User: The target is a barstar (barnase inhibitor) domain-containing protein from Flavobacteriaceae: MKDKPISKNSKRKIFINGNICHNREDFWNAYTKEIDPESAKHFGKNLDAFNDAISAAGPGYPGECTIEITGTENLNKIFGTENFQYIIELLTKADFVDLITQEN

The starting binder is a nanobody: ELQLVESGGGLVQAGGSLTVSCAASGSGFLIRREGWSRQAPGKERELVAEIGARGRTNYADTVKGRFTISRDNAKNTLYLQMNSLKPEDTAMYYCAAHAVNMVTFVTSTYWGQGTQVTVSG

In silico complex, binder last:
Amino acid sequence: MKDKPISKNSKRKIFINGNICHNREDFWNAYTKEIDPESAKHFGKNLDAFNDAISAAGPGYPGECTIEITGTENLNKIFGTENFQYIIELLTKADFVDLITQEN
Amino acid sequence: ELQLVESGGGLVQAGGSLTVSCAASGSGFLIRREGWSRQAPGKERELVAEIGARGRTNYADTVKGRFTISRDNAKNTLYLQMNSLKPEDTAMYYCAAHAVNMVTFVTSTYWGQGTQVTVSG
Repeated sequence: MKDKPISKNSKRKIFINGNICHNREDFWNAYTKEIDPESAKHFGKNLDAFNDAISAAGPGYPGECTIEITGTENLNKIFGTENFQYIIELLTKADFVDLITQEN
Repeated sequence: ELQLVESGGGLVQAGGSLTVSCAASGSGFLIRREGWSRQAPGKERELVAEIGARGRTNYADTVKGRFTISRDNAKNTLYLQMNSLKPEDTAMYYCAAHAVNMVTFVTSTYWGQGTQVTVSG
């Protein structure tokens, strides 16, 4: 069968364009737009909330997914290097996430 | 630069066992996923096994139950234990790592030079 869907193994794709973000809230809003609305409703839109979402499946948990983030240079400026490293580390260590990033 | 160096390849009889190793070196990288691929003469490279940052594993159907991937974080070394080897397992075995550069925040895949495994009989 040449066109057999693998729906159980399909990963949702979450795309975040960091190039158009002006502040941290823009990043959190872009992220929450891509996840389940009920989970997004209770997501705190800060680093502690993101850690809970990724590490403990709290509000904001994205599920099995591929996350593509562009504009990492701009996001690094927005968050500062320490905070942006933290975000990337959380995503990199989450086995349920395939992370893909680009500077622009 | 993240560098991957494989070792442990060699000649082994069918039904035998062999462990190949991959030592990772370099600073400023965070490895998300790493694994083994192999390429037999005249064939395309195929994924054999992979392991994620928290230990989730995945295996090709052709090696399930015979091969085991593992990682020693203290030694920064990836292993592939290969049991019940068959002539069909003869290939160049490559270590690979998908990692993020923590200075540029760019993800990429890094490959070793490969180690030859030859199964006779």

How does it sit?

Model: All structures and binding outcomes here are computational predictions, not measurements. Numbering is sequential along each chain, not by an antibody scheme.

The binder's CDR1 loop meets target Glu89, Thr92 and Asp98, while CDR2 gathers around target Asp95. CDR3 lies against the target helix bearing Phe84, Gln85 and Ile88, and along the strand from Leu99 to Thr101. This design is our first baseline.

User: Binder Gly52 grazes target Asp95, and Phe105 nestles among target Thr72, Asn76, Phe84, Gln85 and Ile88. Gly52 to Ala with Phe105 to Tyr: keep or toss?

Model: Toss; predicted binding worsens. The tyrosine adds a hydrogen bond to target Asn76, but CDR2 loses backbone bonds to target Asp95 and its salt bridge to Glu64. Alanine may crowd that loop, though either swap could be responsible.

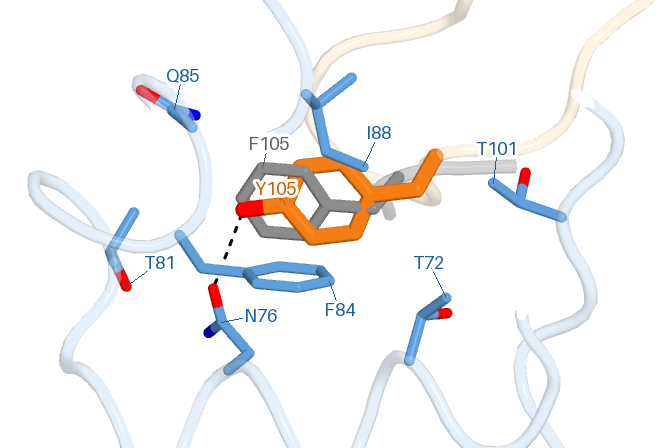
Phe105 to Tyr, old side chain gray and new orange, with target residues including Asn76, Phe84 and Ile88 in blue. Throughout, dashed lines are the polar contacts of just the one model drawn; the text counts only contacts that most of the models share.

User: Binder Arg33 forms a salt bridge with target Asp98. Would swapping Arg33 to Lys cost any grip?

Model: No, the modelled grip tightens, making this the baseline. Lysine keeps the bridge, while CDR3 gains contact with target Glu89 and Thr81 and loses some with Thr72. The shorter positive side chain may let the loops settle better.

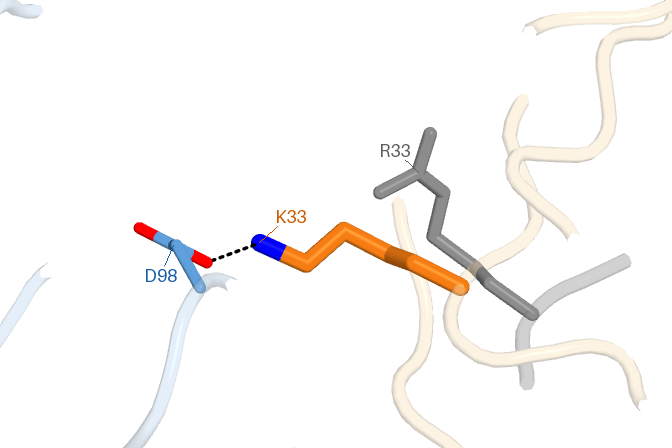
Arg33 to Lys beside target Asp98.

User: Binder Arg54 rests against target Lys93 and Asp95, and Thr104 meets target Thr72 and Glu103. Would you expect Arg54 to Gln with Thr104 to His to loosen the hold?

Model: No, it is predicted to tighten, and both swaps join the baseline. Gln54 hydrogen-bonds to the backbone of target Lys93, His104 bonds to target Glu103, and binder Phe105 regains target Thr72. These polar links plausibly help, but the round cannot divide the credit.

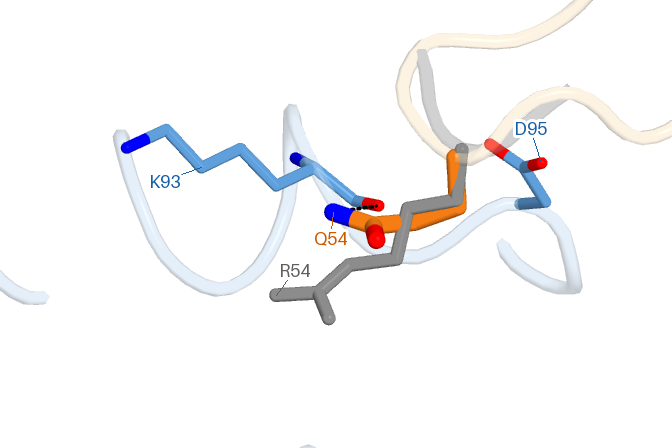
Arg54 to Gln with target Lys93 and Asp95.

User: Binder Arg56 pairs with target Glu64, and its backbone bonds to target Asp95. Does Arg56 to Glu weaken or strengthen the association?

Model: It weakens the computed association, so arginine stays. Both links vanish, and the glutamate sits near target Asp95. Repulsion from this acidic patch probably compounds the lost salt bridge.

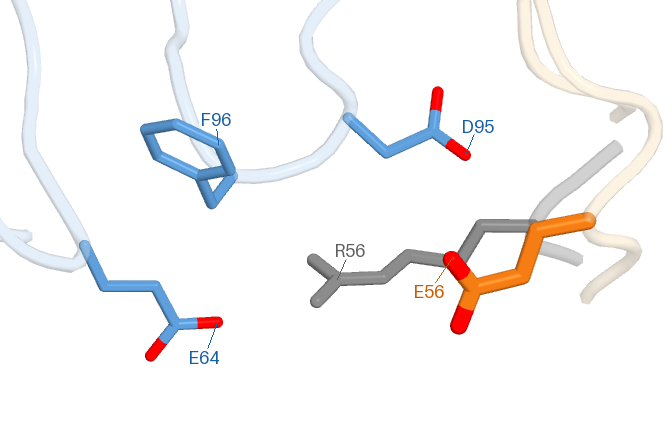
Arg56 to Glu near target Glu64, Asp95 and Phe96.

User: Binder Arg32 bridges to target Asp98 and bonds to the Val97 backbone, while binder Tyr59 has no lasting contact. Arg32 to Gln with Tyr59 to Lys: keep or toss?

Model: Keep; predicted binding improves, and both enter the baseline. Gln32 gives up the salt bridge but bonds to the target backbone at Leu91, Val97 and Leu99. Binder Lys33 and His98 also gain bonds to that backbone. An amide both donates and accepts hydrogen bonds, which may suit this spot. Lys59 finds no steady partner, though neither swap is tested alone.

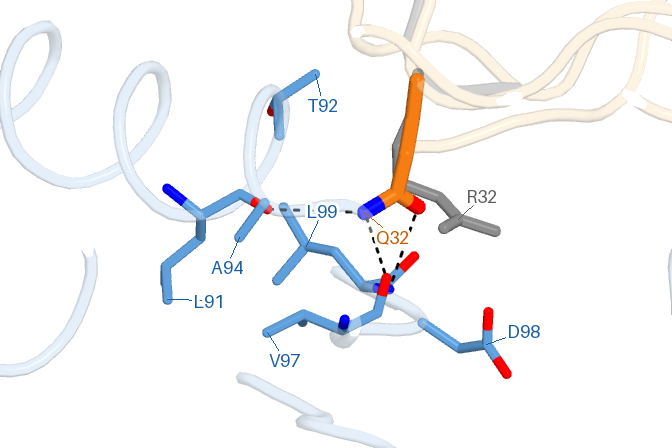
Arg32 to Gln among target Leu91, Thr92, Val97, Asp98 and Leu99.

User: Binder Glu50 has no stable contact, and Thr109 brushes target Asp3. With Glu50 to Gln and Thr109 to Asn, would the binder lose grip?

Model: No, its expected grip stays about the same, and the baseline stands. Gln50 bonds to target Ser7, and Asn109 to the backbone of target Asp3 and Lys4. The target's N-terminal stretch may be too flexible to reward such bonds.

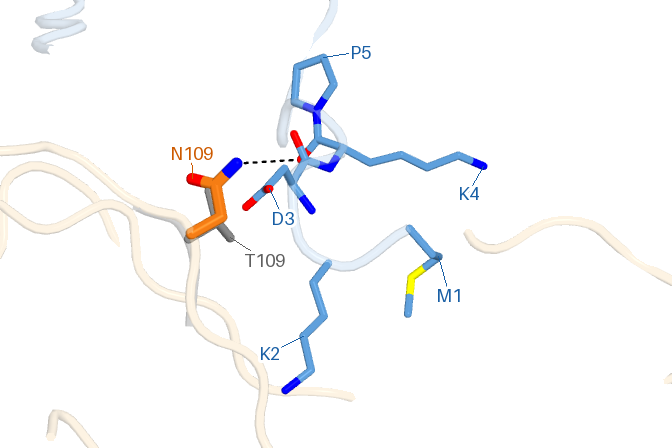
Thr109 to Asn beside target Met1 through Pro5.

User: Binder Val100 touches target Ile88 and Thr92. Thr107 lies along target Leu99 to Thr101, pairing backbones with the latter. Would Val100 to Phe plus Thr107 to Gln loosen the hold?

Model: Yes, the predicted hold loosens greatly, so both are dropped. Phe100 shifts toward target Leu99 and Thr101, Gln107 loses the strand bonds, and binder Gln32 loses bonds too. The larger side chains may together pry CDR3 from the strand.

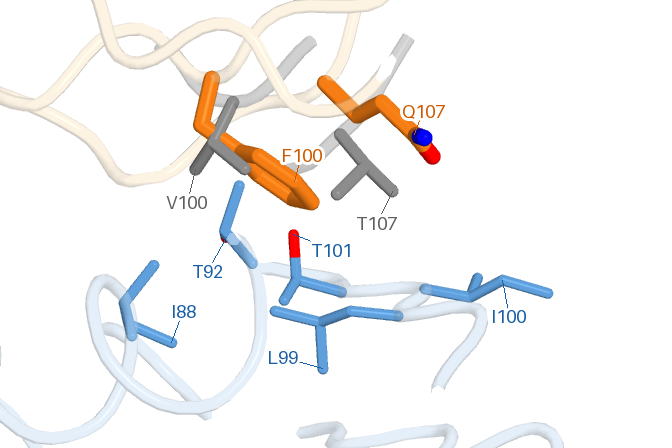
Val100 to Phe and Thr107 to Gln with target Ile88, Thr92 and Leu99 through Thr101.

User: Binder Ala53 meets target Lys93 and Asp95, and Thr109 skims target Asp3. Does Ala53 to Glu with Thr109 to Asp weaken or strengthen the association?

Model: Neither appreciably, by prediction, so the baseline stays. Glu53 preserves alanine's contacts, and Asp109 leans on target Lys2. Position 53 bonds to target Asp95 through its backbone, which may explain the tolerance.

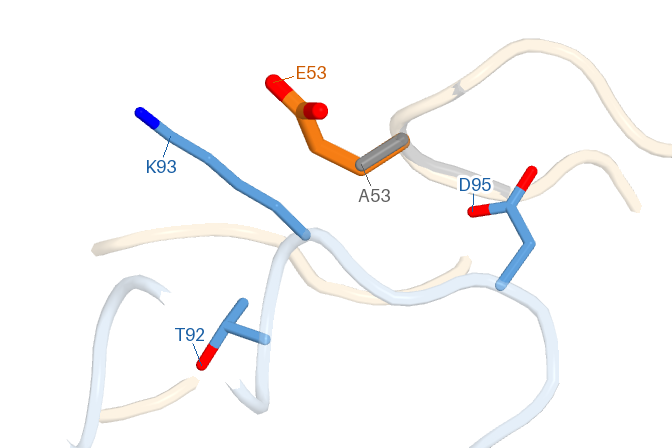
Ala53 to Glu near target Thr92, Lys93 and Asp95.

User: Binder Gly52 only just reaches target Asp95. Gly52 to Glu: keep or toss?

Model: Toss; computed binding worsens. Glutamate presses a like charge against target Asp95, and binder Gly55 loses its backbone bond there. Taken with the alanine round, this suggests little room for a side chain, with repulsion an added cost.

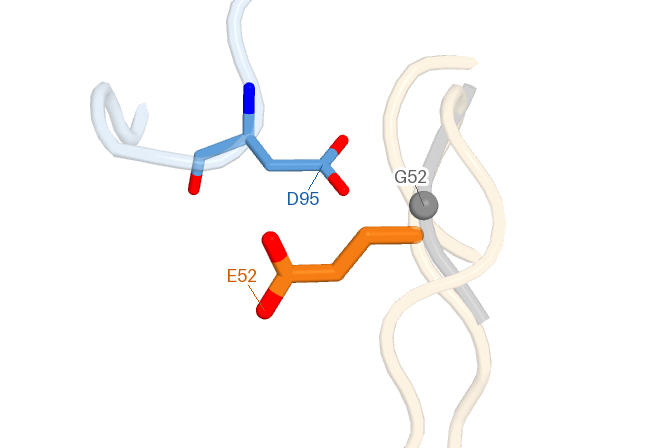
Gly52 to Glu beside target Asp95.

User: Binder Asn58 has no regular partner, while Thr107 pairs with target Thr101. Would a variant with Asn58 to Arg and Thr107 to His lose grip?

Model: Yes, its modelled grip loosens sharply, and neither is kept. Arg58 merely grazes target Ile6. His107 retains the backbone pairing but lacks threonine's side-chain bond and its contact with target Leu99. Binder Gln32, Lys33 and His98 lose bonds too. A poorly fitting ring seems likely, though it is not isolated here.

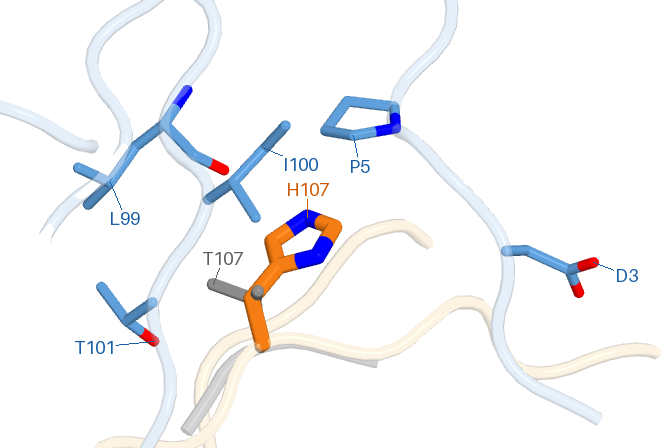
Thr107 to His with target Leu99, Ile100 and Thr101.

User: Binder Val100 sits against target Ile88 and Thr92, and Val106 against target Glu103. Would you expect Val100 to Ala with Val106 to Ala to loosen the hold?

Model: No, the predicted hold is essentially unchanged, and the baseline remains. Both alanines make only glancing contact, so the valines' packing apparently contributes little.

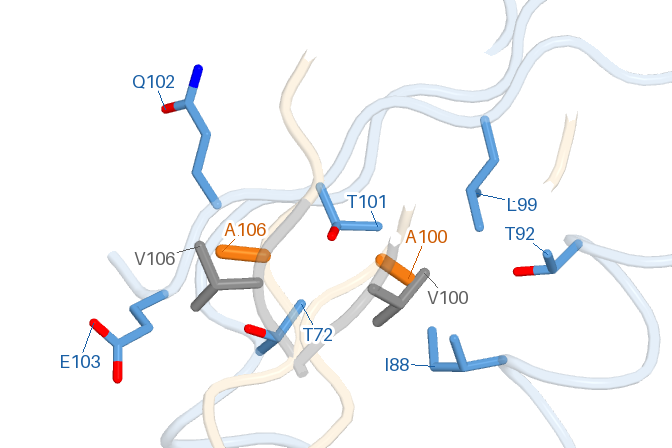
Val100 to Ala and Val106 to Ala with target Ile88, Thr92, Thr101 and Glu103.

User: Binder His104 bonds to target Glu103, which binder Val106 also touches. Does His104 to Thr with Val106 to Gln weaken or strengthen the association?

Model: Neither; the computed association is similar, so these are not adopted. Thr104 loses the bond to target Glu103, while Gln106 gains one to that residue's backbone. Either one bond replaces the other, or histidine matters little.

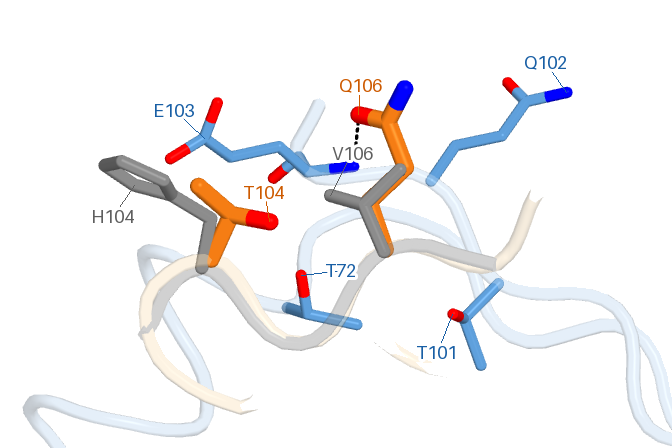
His104 to Thr and Val106 to Gln near target Thr72, Gln102 and Glu103.

User: Binder Met102 lies across target Gln85 and Ile88, and Thr107 follows the target strand. Met102 to His with Thr107 to His: keep or toss?

Model: Toss; predicted binding is far worse. His102 scarcely reaches the helix. His107 bonds to target Leu99 and Thr101 but loses the backbone pairing, and binder Lys33 ends up near the like charge of target Lys11. Disturbing helix and strand contacts together may explain the large drop.

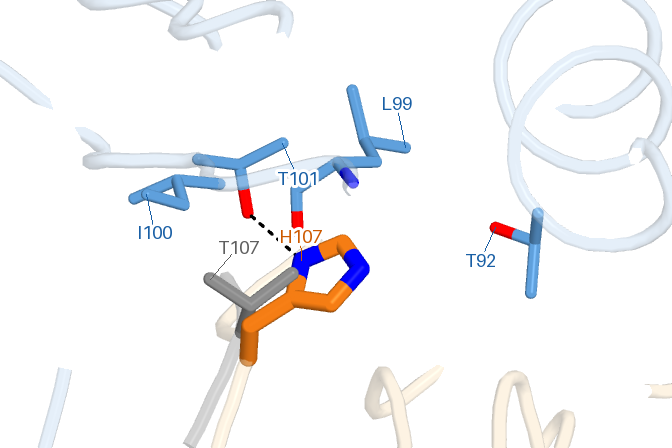
Thr107 to His with target Thr92 and Leu99 through Thr101.

User: Binder Gln54 bonds to target Lys93, and both its backbone and Gly55's bond to target Asp95. Would Gln54 to Asp with Gly55 to Leu cost grip?

Model: Yes, the expected grip loosens, so the baseline holds. Those bonds disappear, as does binder Arg56's backbone bond. Asp54 puts negative charge beside target Asp95, and leucine may resist a turn that glycine allows; either could unsettle the loop.

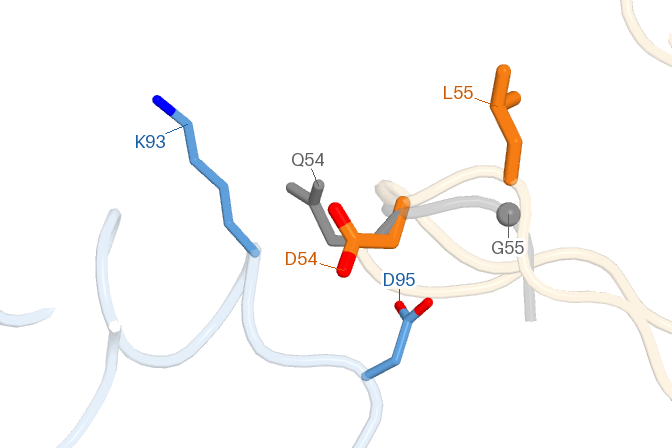
Gln54 to Asp and Gly55 to Leu beside target Lys93 and Asp95.

User: Binder Glu50 makes no persistent target contact. Would you expect Glu50 to Trp to loosen the hold?

Model: No, the modelled hold is about the same, and glutamate stays. Tryptophan finds no steady partner either, suggesting this position lies outside the working interface.

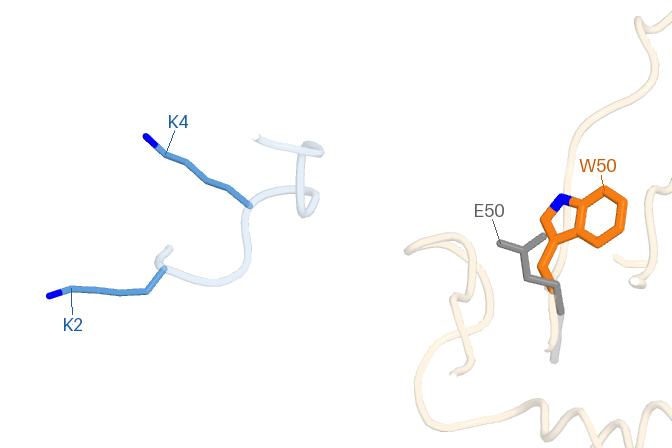
Glu50 to Trp with target Lys2 and Lys4.

User: Binder Thr107 bonds to target Thr101 through both backbone and side chain. Does Thr107 to Trp alone weaken or strengthen the association?

Model: It weakens the predicted association and is dropped. Tryptophan keeps the backbone pairing and bonds to target Leu99, but the hydroxyl's bond is gone, and binder Gln32 and Lys33 lose bonds to the target backbone. Every replacement here accompanies losses at Gln32, so compact threonine probably leaves CDR1 room to dock.

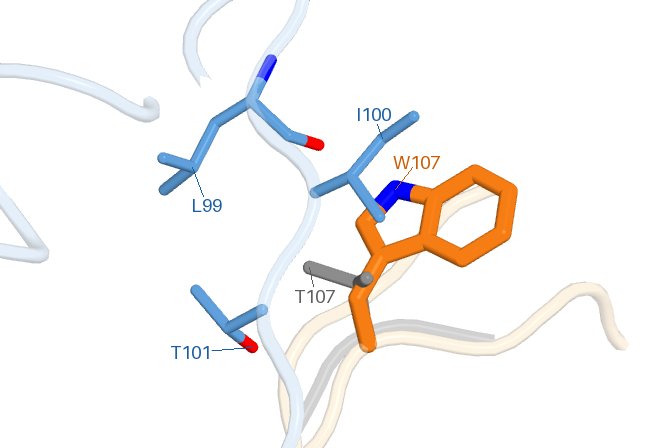
Thr107 to Trp along target Leu99, Ile100 and Thr101.

User: Binder Val100 touches target Ile88 and Thr92, and Phe105 sits among target Thr72, Asn76, Phe84, Gln85 and Ile88. Val100 to Glu with Phe105 to Thr: keep or toss?

Model: Toss; computed binding falls steeply. Glu100 loses target Thr92, and Thr105 bonds to target Asn76 but no longer reaches Gln85. Removing the ring and placing a charge against nonpolar target Ile88 could both be costly.

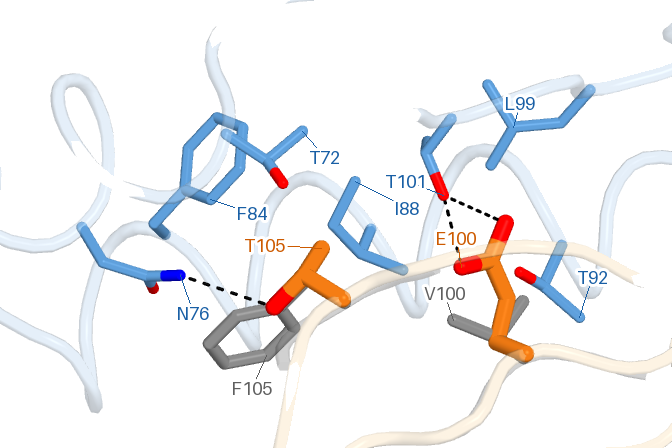
Val100 to Glu and Phe105 to Thr with target Asn76, Phe84, Ile88 and Thr92.

User: Binder Asn58 lacks a steady contact, and Met102 covers target Gln85 and Ile88. With Asn58 to Asp and Met102 to Leu, would the binder lose grip?

Model: No, its predicted grip is much the same, and the baseline stands. Asp58 brushes target Ile6, while Leu102 keeps target Gln85 but loses Ile88. Another nonpolar side chain seems an adequate substitute for methionine.

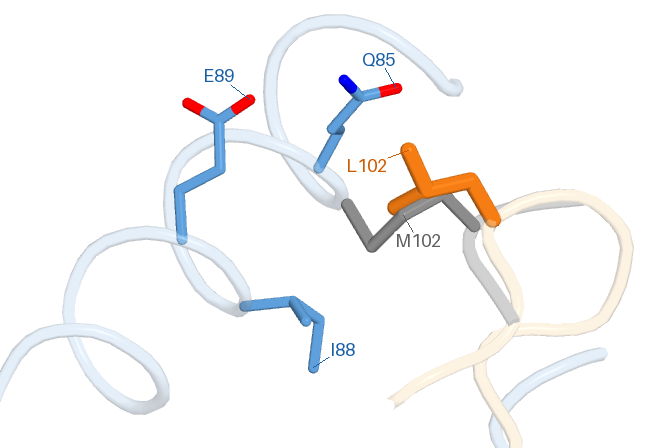
Met102 to Leu near target Gln85, Ile88 and Glu89.

User: Which design comes out best?

Model: The one carrying Arg32 to Gln, Arg33 to Lys, Arg54 to Gln, Tyr59 to Lys and Thr104 to His. It is predicted to bind far better than the start, with a confidently modelled interface: ELQLVESGGGLVQAGGSLTVSCAASGSGFLIQKEGWSRQAPGKERELVAEIGAQGRTNKADTVKGRFTISRDNAKNTLYLQMNSLKPEDTAMYYCAAHAVNMVHFVTSTYWGQGTQVTVSG

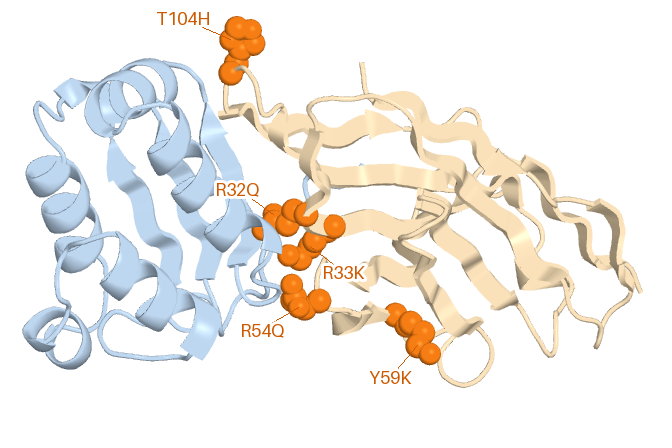
The final complex, target pale blue and binder pale orange, with side chains that differ from the start as orange spheres.

User: What does this target want from a binder?

Model: The predictions favor hydrogen bonds to the target's Val97 to Thr101 strand, supplied by a compact Thr107 and a neutral Gln32 on the binder, with Lys33 facing target Asp98. Against the target's helices, they favor an aromatic Phe105, a nonpolar residue at binder position 102 and a small one at 100, though that evidence comes from paired swaps. Around target Asp95, they favor a CDR2 that offers its backbone, with glycines at 52 and 55, Gln54, and a positive Arg56 reaching target Glu64.

They disfavor larger side chains at binder position 107 and acids at 52, 56 and probably 54, although one is tolerated at 53. Extra contacts with the target's N-terminal stretch bring no predicted gain.